Edits to a nanobody against an archaeal TfoX N-terminal domain-containing protein

Target sequence: MPSGANSLEKVRSVLPEITARKMMGEYLLYMDGILFGGIYDDRLLLKITKASSTMLKEYDSALPYDGGGEMILFSEPYDEELLKKVVMAMVPELRK

Starting nanobody (numbered sequentially): QVQLVETGGGLVQPGGSLKLSCAASGSISDFRYMGWYRQAPGKQRELVATMNSSGRTESEDSVKGRFTISRDNAKNTVYLQMNSLKPEDTAVYYCNALYIGGNGDEYWGQGTQVTVSS

All structures and binding outcomes below were predicted, with no experimental measurements behind them.

Trial 1. N52L and L98D were applied to the starting design, in which Asn52 lay against target Met24 and Leu98 against target Leu28. Following these edits, the predicted complex was less stable. Leu52 stayed on Met24 and Asp98 formed a salt bridge with target Arg21, but binder Ile100 traded target Pro64 and Tyr65 for Leu35. A charge beside nonpolar Leu28 may have unsettled CDR3, although neither edit was tested alone.

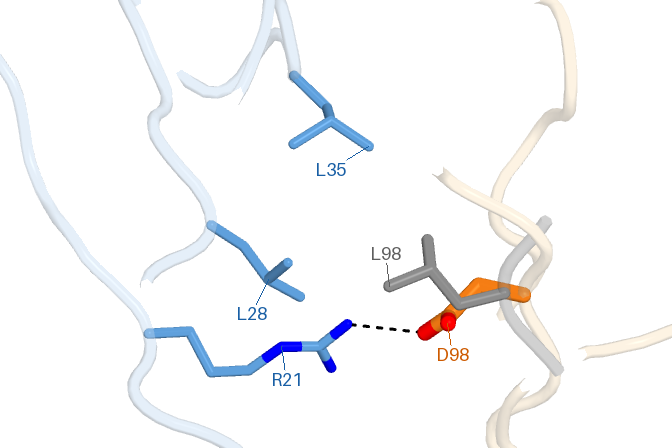
L98D near target Arg21, Leu28 and Leu35, with the old side chain gray, the new one orange and target residues blue. Dashes in these pictures mark polar contacts in a single prediction; the description keeps to bonds found in a majority of the models.

Trial 2. G102Y and E106I altered CDR3, where Gly102 shared a backbone hydrogen bond with target Glu70, and Glu106 formed a salt bridge with target Arg21 and a hydrogen bond with target Tyr30. The variant was predicted to bind less tightly than the current lead. Tyr102 only grazed the target, and Ile106 merely rested on Tyr30. Nonpolar contact probably could not replace the lost polar bonds.

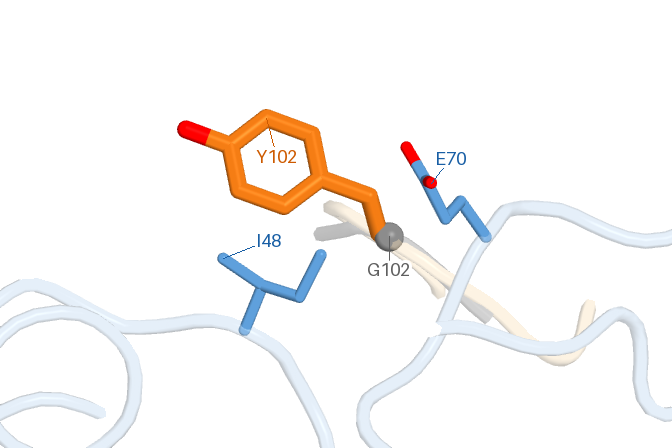
G102Y with target Ile48 and Glu70.

Trial 3. S54G removed a CDR2 side chain that had no lasting target contact. The computed verdict was neutral for binding. Gly54 also stayed clear of the target, so presumably little was at stake, and the edit was not kept.

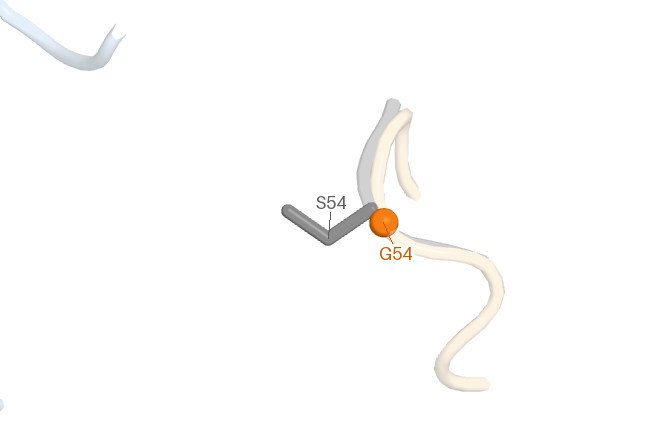
S54G, with no target residue near enough to draw.

Trial 4. R56S and G101D replaced CDR2 Arg56, which brushed target Met24, and CDR3 Gly101, which brushed target Gly69 to Met71. The prediction showed no real difference, and the current lead stood. Ser56 remained peripheral. Asp101 hydrogen-bonded to the Gly69 backbone while binder Gly102 lost its bond to target Glu70, perhaps an even exchange.

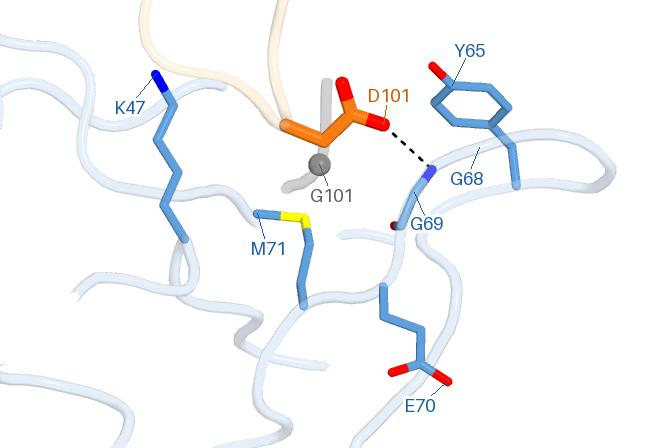
G101D with target Gly69, Glu70 and Met71.

Trial 5. R32Q and L98I changed CDR1 Arg32, which paired with target Glu26 and lay on target Tyr65, and CDR3 Leu98, which touched target Leu28. They appeared to leave predicted affinity higher, and the variant became the current lead. Gln32 stayed on Tyr65, bonded to it through the backbone and, like binder Tyr33, gained a hydrogen bond to target Tyr40. Ile98 still met Leu28. Engaging these tyrosines may have outweighed bonds lost to target Glu26 and Met23, though the shape of Ile98 could also have contributed.

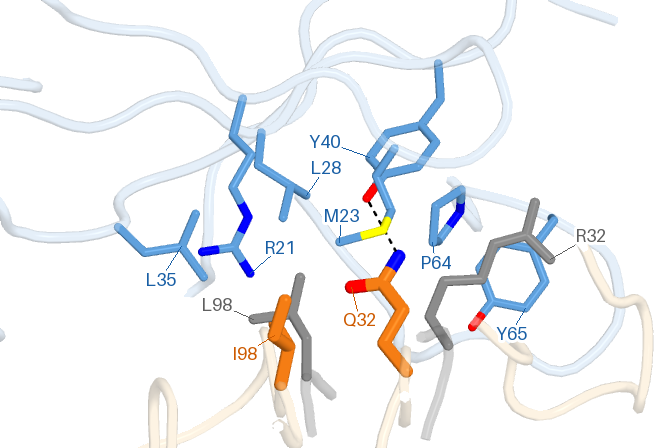
R32Q and L98I with target Leu28, Tyr40 and Tyr65.

Trial 6. Y33L and G102F replaced CDR1 Tyr33, which lay across target Met23 and Met24 and hydrogen-bonded to target Tyr40, and Gly102, which skimmed target Lys47 and Leu94. Against the current lead, predicted binding was far worse. No reliable pose emerged, so new contacts could not be assigned. Losing the tyrosine's ring and hydroxyl was a plausible cause, as was added bulk at 102.

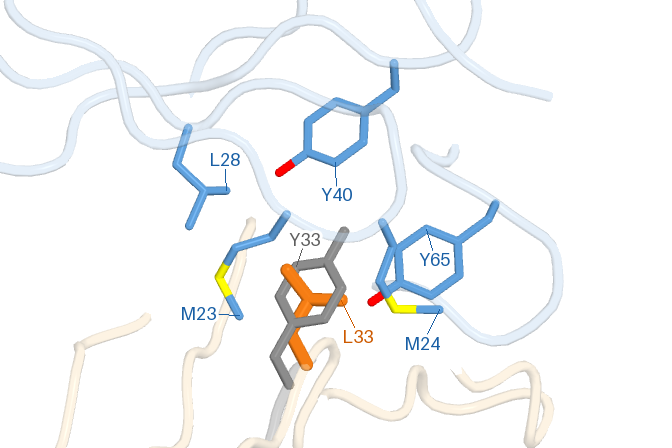
Y33L with target Met23, Met24 and Tyr40.

Trial 7. E58F and E106L removed two binder carboxylates. Glu58 in CDR2 had touched target Met24 and bonded to its backbone, while Glu106 had held target Arg21 and Tyr30. After these edits, the modelled complex was far less stable. The nanobody could not be placed with confidence, possibly because neither new side chain could accept hydrogen bonds or pair with a charge.

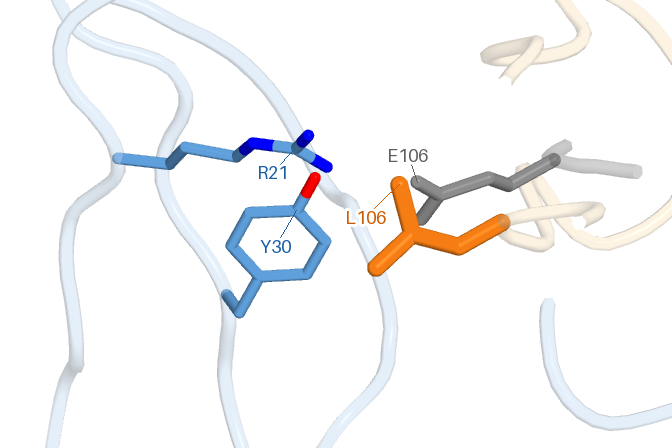
E106L with target Arg21 and Tyr30.

Trial 8. Y33D alone replaced the binder tyrosine that contacted target Met23, Met24 and Tyr40. The variant was expected to bind far less tightly than the current lead. Its position on the target was uncertain. A short, charged side chain probably could neither cover the methionines nor reach Tyr40, which suggested that losing Tyr33 had also mattered in trial 6.

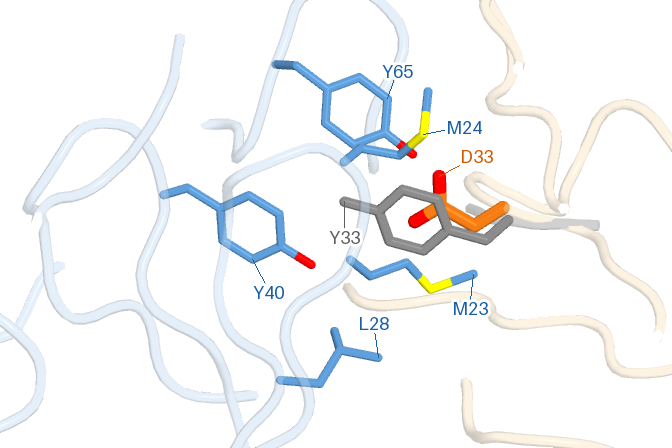
Y33D with target Met23, Met24 and Tyr40.

Trial 9. S54L and I100L changed Ser54, now at the fringe of target Tyr65 and Asp66, and CDR3 Ile100, which touched target Gly37 and Met71 and made a backbone hydrogen bond to target Lys47. The computed call was better, and both edits were carried forward. Leu54 settled on Tyr65 and Asp66, while Leu100 nestled among target Leu35, Tyr40, Pro64 and Met71. Fuller nonpolar packing at either site could account for the gain.

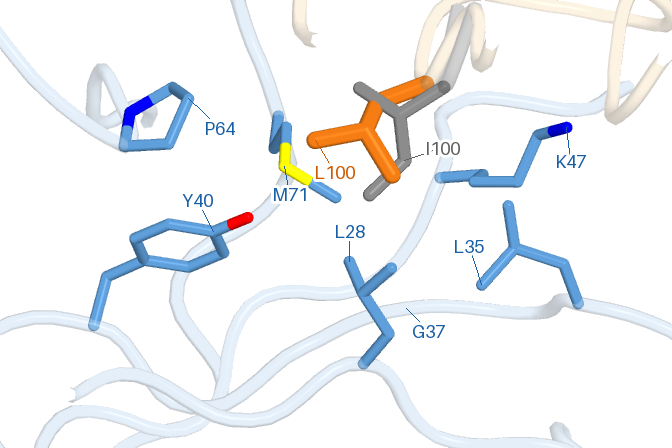
I100L with target Leu35, Tyr40, Pro64 and Met71.

Trial 10. N52M and G102R replaced CDR2 Asn52, which sat against target Met24 and Tyr65, and Gly102, whose backbone now bonded to target Lys47. Predicted affinity came out lower. Met52 kept both neighbours, but Arg102 lost the backbone bond, and binder Ser53 and Leu54 lost contacts with Tyr65. Methionine may have crowded CDR2, or arginine may have been repelled by Lys47.

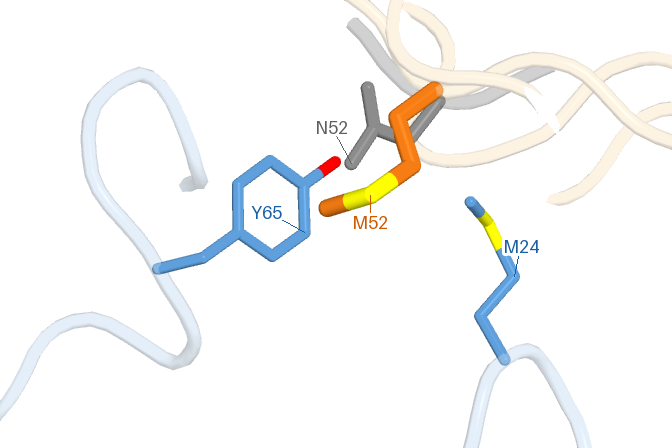
N52M with target Met24 and Tyr65.

Trial 11. T57I altered a CDR2 residue in marginal contact with target Met24. Relative to the current lead, predicted binding was better, and the edit was retained. Ile57 itself still hardly reached Met24, while binder Arg56 took over from Thr50 in resting against it. A small loop adjustment was possible, but the contacts did not clearly explain the gain.

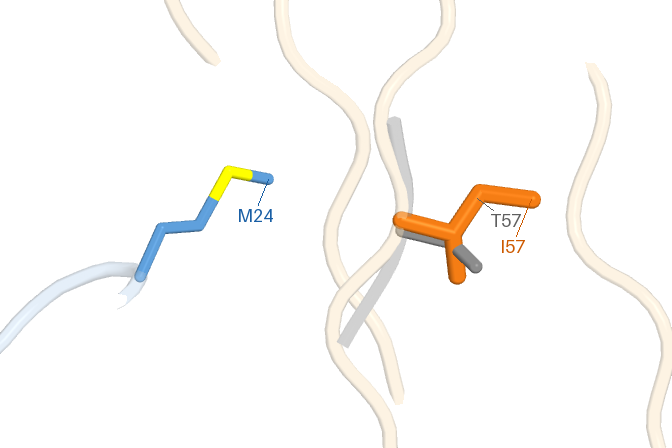
T57I with target Met24.

Trial 12. G104R added a side chain to a CDR3 glycine whose backbone hydrogen-bonded to target Lys47. Following the edit, the computed complex was less stable. That bond survived, and binder Leu100 and Gly102 added backbone bonds to Lys47, so the contacts did not account for the decline. Charge repulsion or reduced loop flexibility may have been responsible.

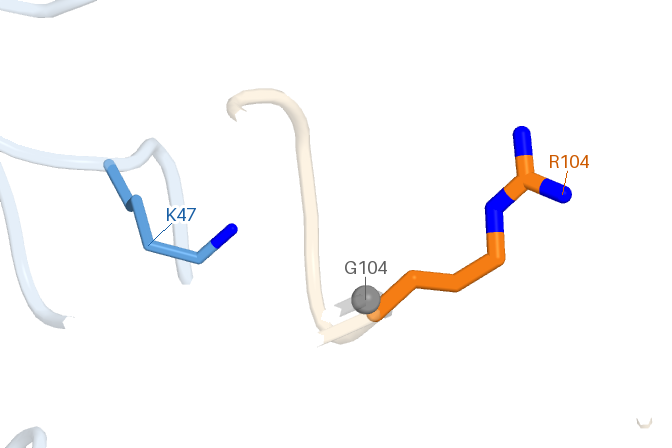
G104R with target Lys47.

Trial 13. I98P and L100I changed the CDR3 residues lying, respectively, on target Leu28 and among target Leu35, Tyr40, Pro64 and Met71. The variant was predicted to bind much less tightly than the current lead. Pro98 still touched Leu28, but Ile100 lacked the Tyr40 and Pro64 contacts, and binder Ser53 lost its backbone bond to target Tyr65. Earlier leads had tolerated Ile100, so backbone strain from proline may have compounded the altered packing.

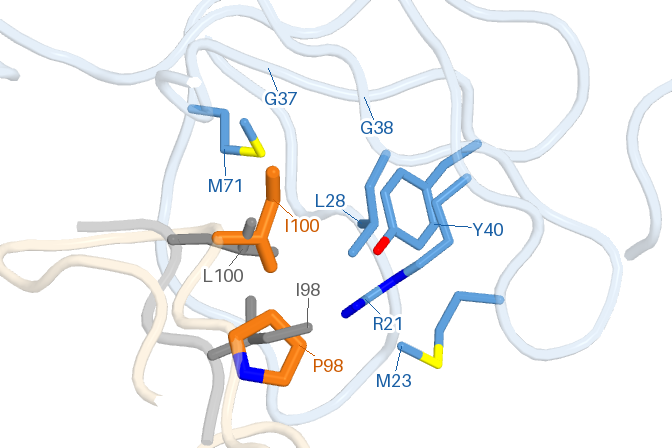
I98P and L100I with target Leu28, Gly37, Tyr40 and Met71.

Trial 14. Y99N and L100P replaced Tyr99, whose backbone bonded to target Lys47, and Leu100, in the same nonpolar patch as before. The predicted verdict was strongly destabilizing. Asn99 kept the bond, but Pro100 reached only target Leu28 and Tyr40. Binder Tyr33 and Ser53 also lost hydrogen bonds to target Tyr40 and Tyr65, respectively. Proline probably filled the patch poorly, although a cost from Y99N was not excluded.

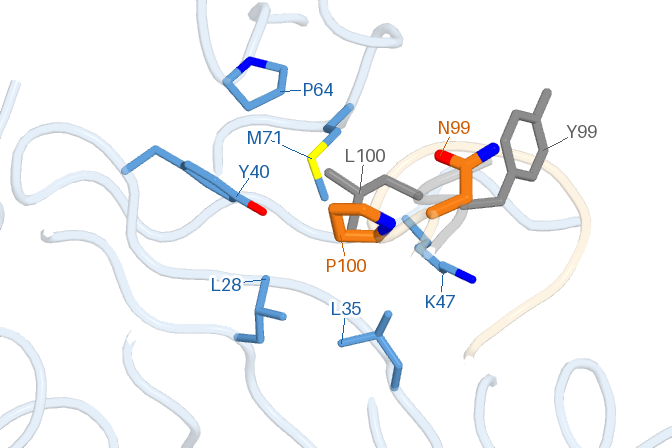
Y99N and L100P with target Leu28, Leu35, Tyr40 and Lys47.

Trial 15. L54W and E106D changed Leu54, which rested on target Tyr65 and Asp66, and Glu106, the partner of target Arg21 and Tyr30. The prediction was essentially unchanged, and neither edit was adopted. Both new residues reproduced the old contacts, suggesting that position 54 had room for a larger group and that a shorter acid could serve at 106.

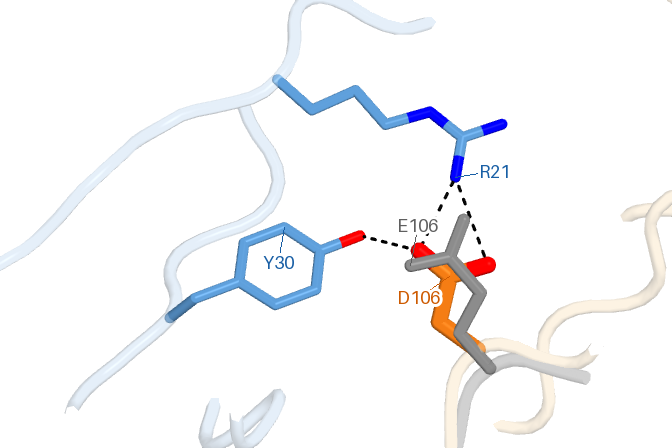
E106D with target Arg21 and Tyr30.

Trial 16. G102M and E106M replaced Gly102, in slight contact with target Ile48, Thr49 and Leu94, and Glu106, bonded to target Arg21 and Tyr30. They left predicted affinity far lower. Met102 only grazed Ile48, and Met106 touched Arg21 and Tyr30 without polar bonds. Binder Asn96 and Ser53 also lost hydrogen bonds to target Arg21 and Tyr65, respectively. Removing the acid was a likely cause, consistent with trials 2 and 7, though it was never tested alone.

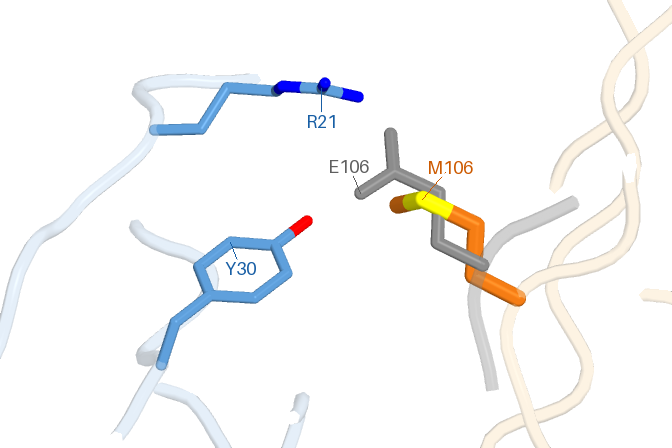
E106M with target Arg21 and Tyr30.

The best design, from trial 11, carried R32Q, S54L, T57I, L98I and I100L. It was predicted to bind far better than the starting nanobody, with a confidently modelled interface.

Final sequence: QVQLVETGGGLVQPGGSLKLSCAASGSISDFQYMGWYRQAPGKQRELVATMNSLGRIESEDSVKGRFTISRDNAKNTVYLQMNSLKPEDTAVYYCNAIYLGGNGDEYWGQGTQVTVSS

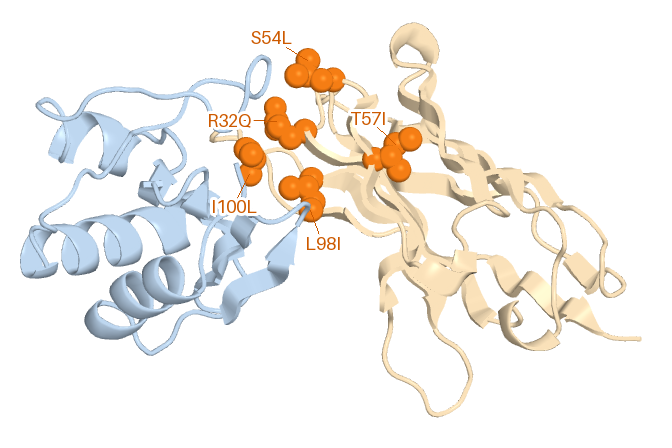
The final complex, with the target pale blue, the binder pale orange and side chains differing from the start as orange spheres.

Overall, the predictions favored a binder that covered the target's nonpolar surfaces: aromatic Tyr33 on target Met23 and Met24, aliphatic Ile98 on target Leu28, and Leu100 among target Leu35, Tyr40, Pro64 and Met71. Around target Tyr65, the preferred design placed polar Gln32, Asn52 and Ser53 beside a large nonpolar residue at 54. Near target Met24, it combined Ile57 with hydrogen-bonding Glu58. The predictions also favored an acid at binder position 106 facing target Arg21 and Tyr30, and glycines at 102 and 104, where CDR3 met target Lys47 through its backbone. They disfavored aspartate at 33 and arginine at 104 and, on the evidence of paired edits, leucine at 33, aspartate at 98, proline at 98 or 100, bulk at 102, and nonpolar replacements at 52, 58 or 106.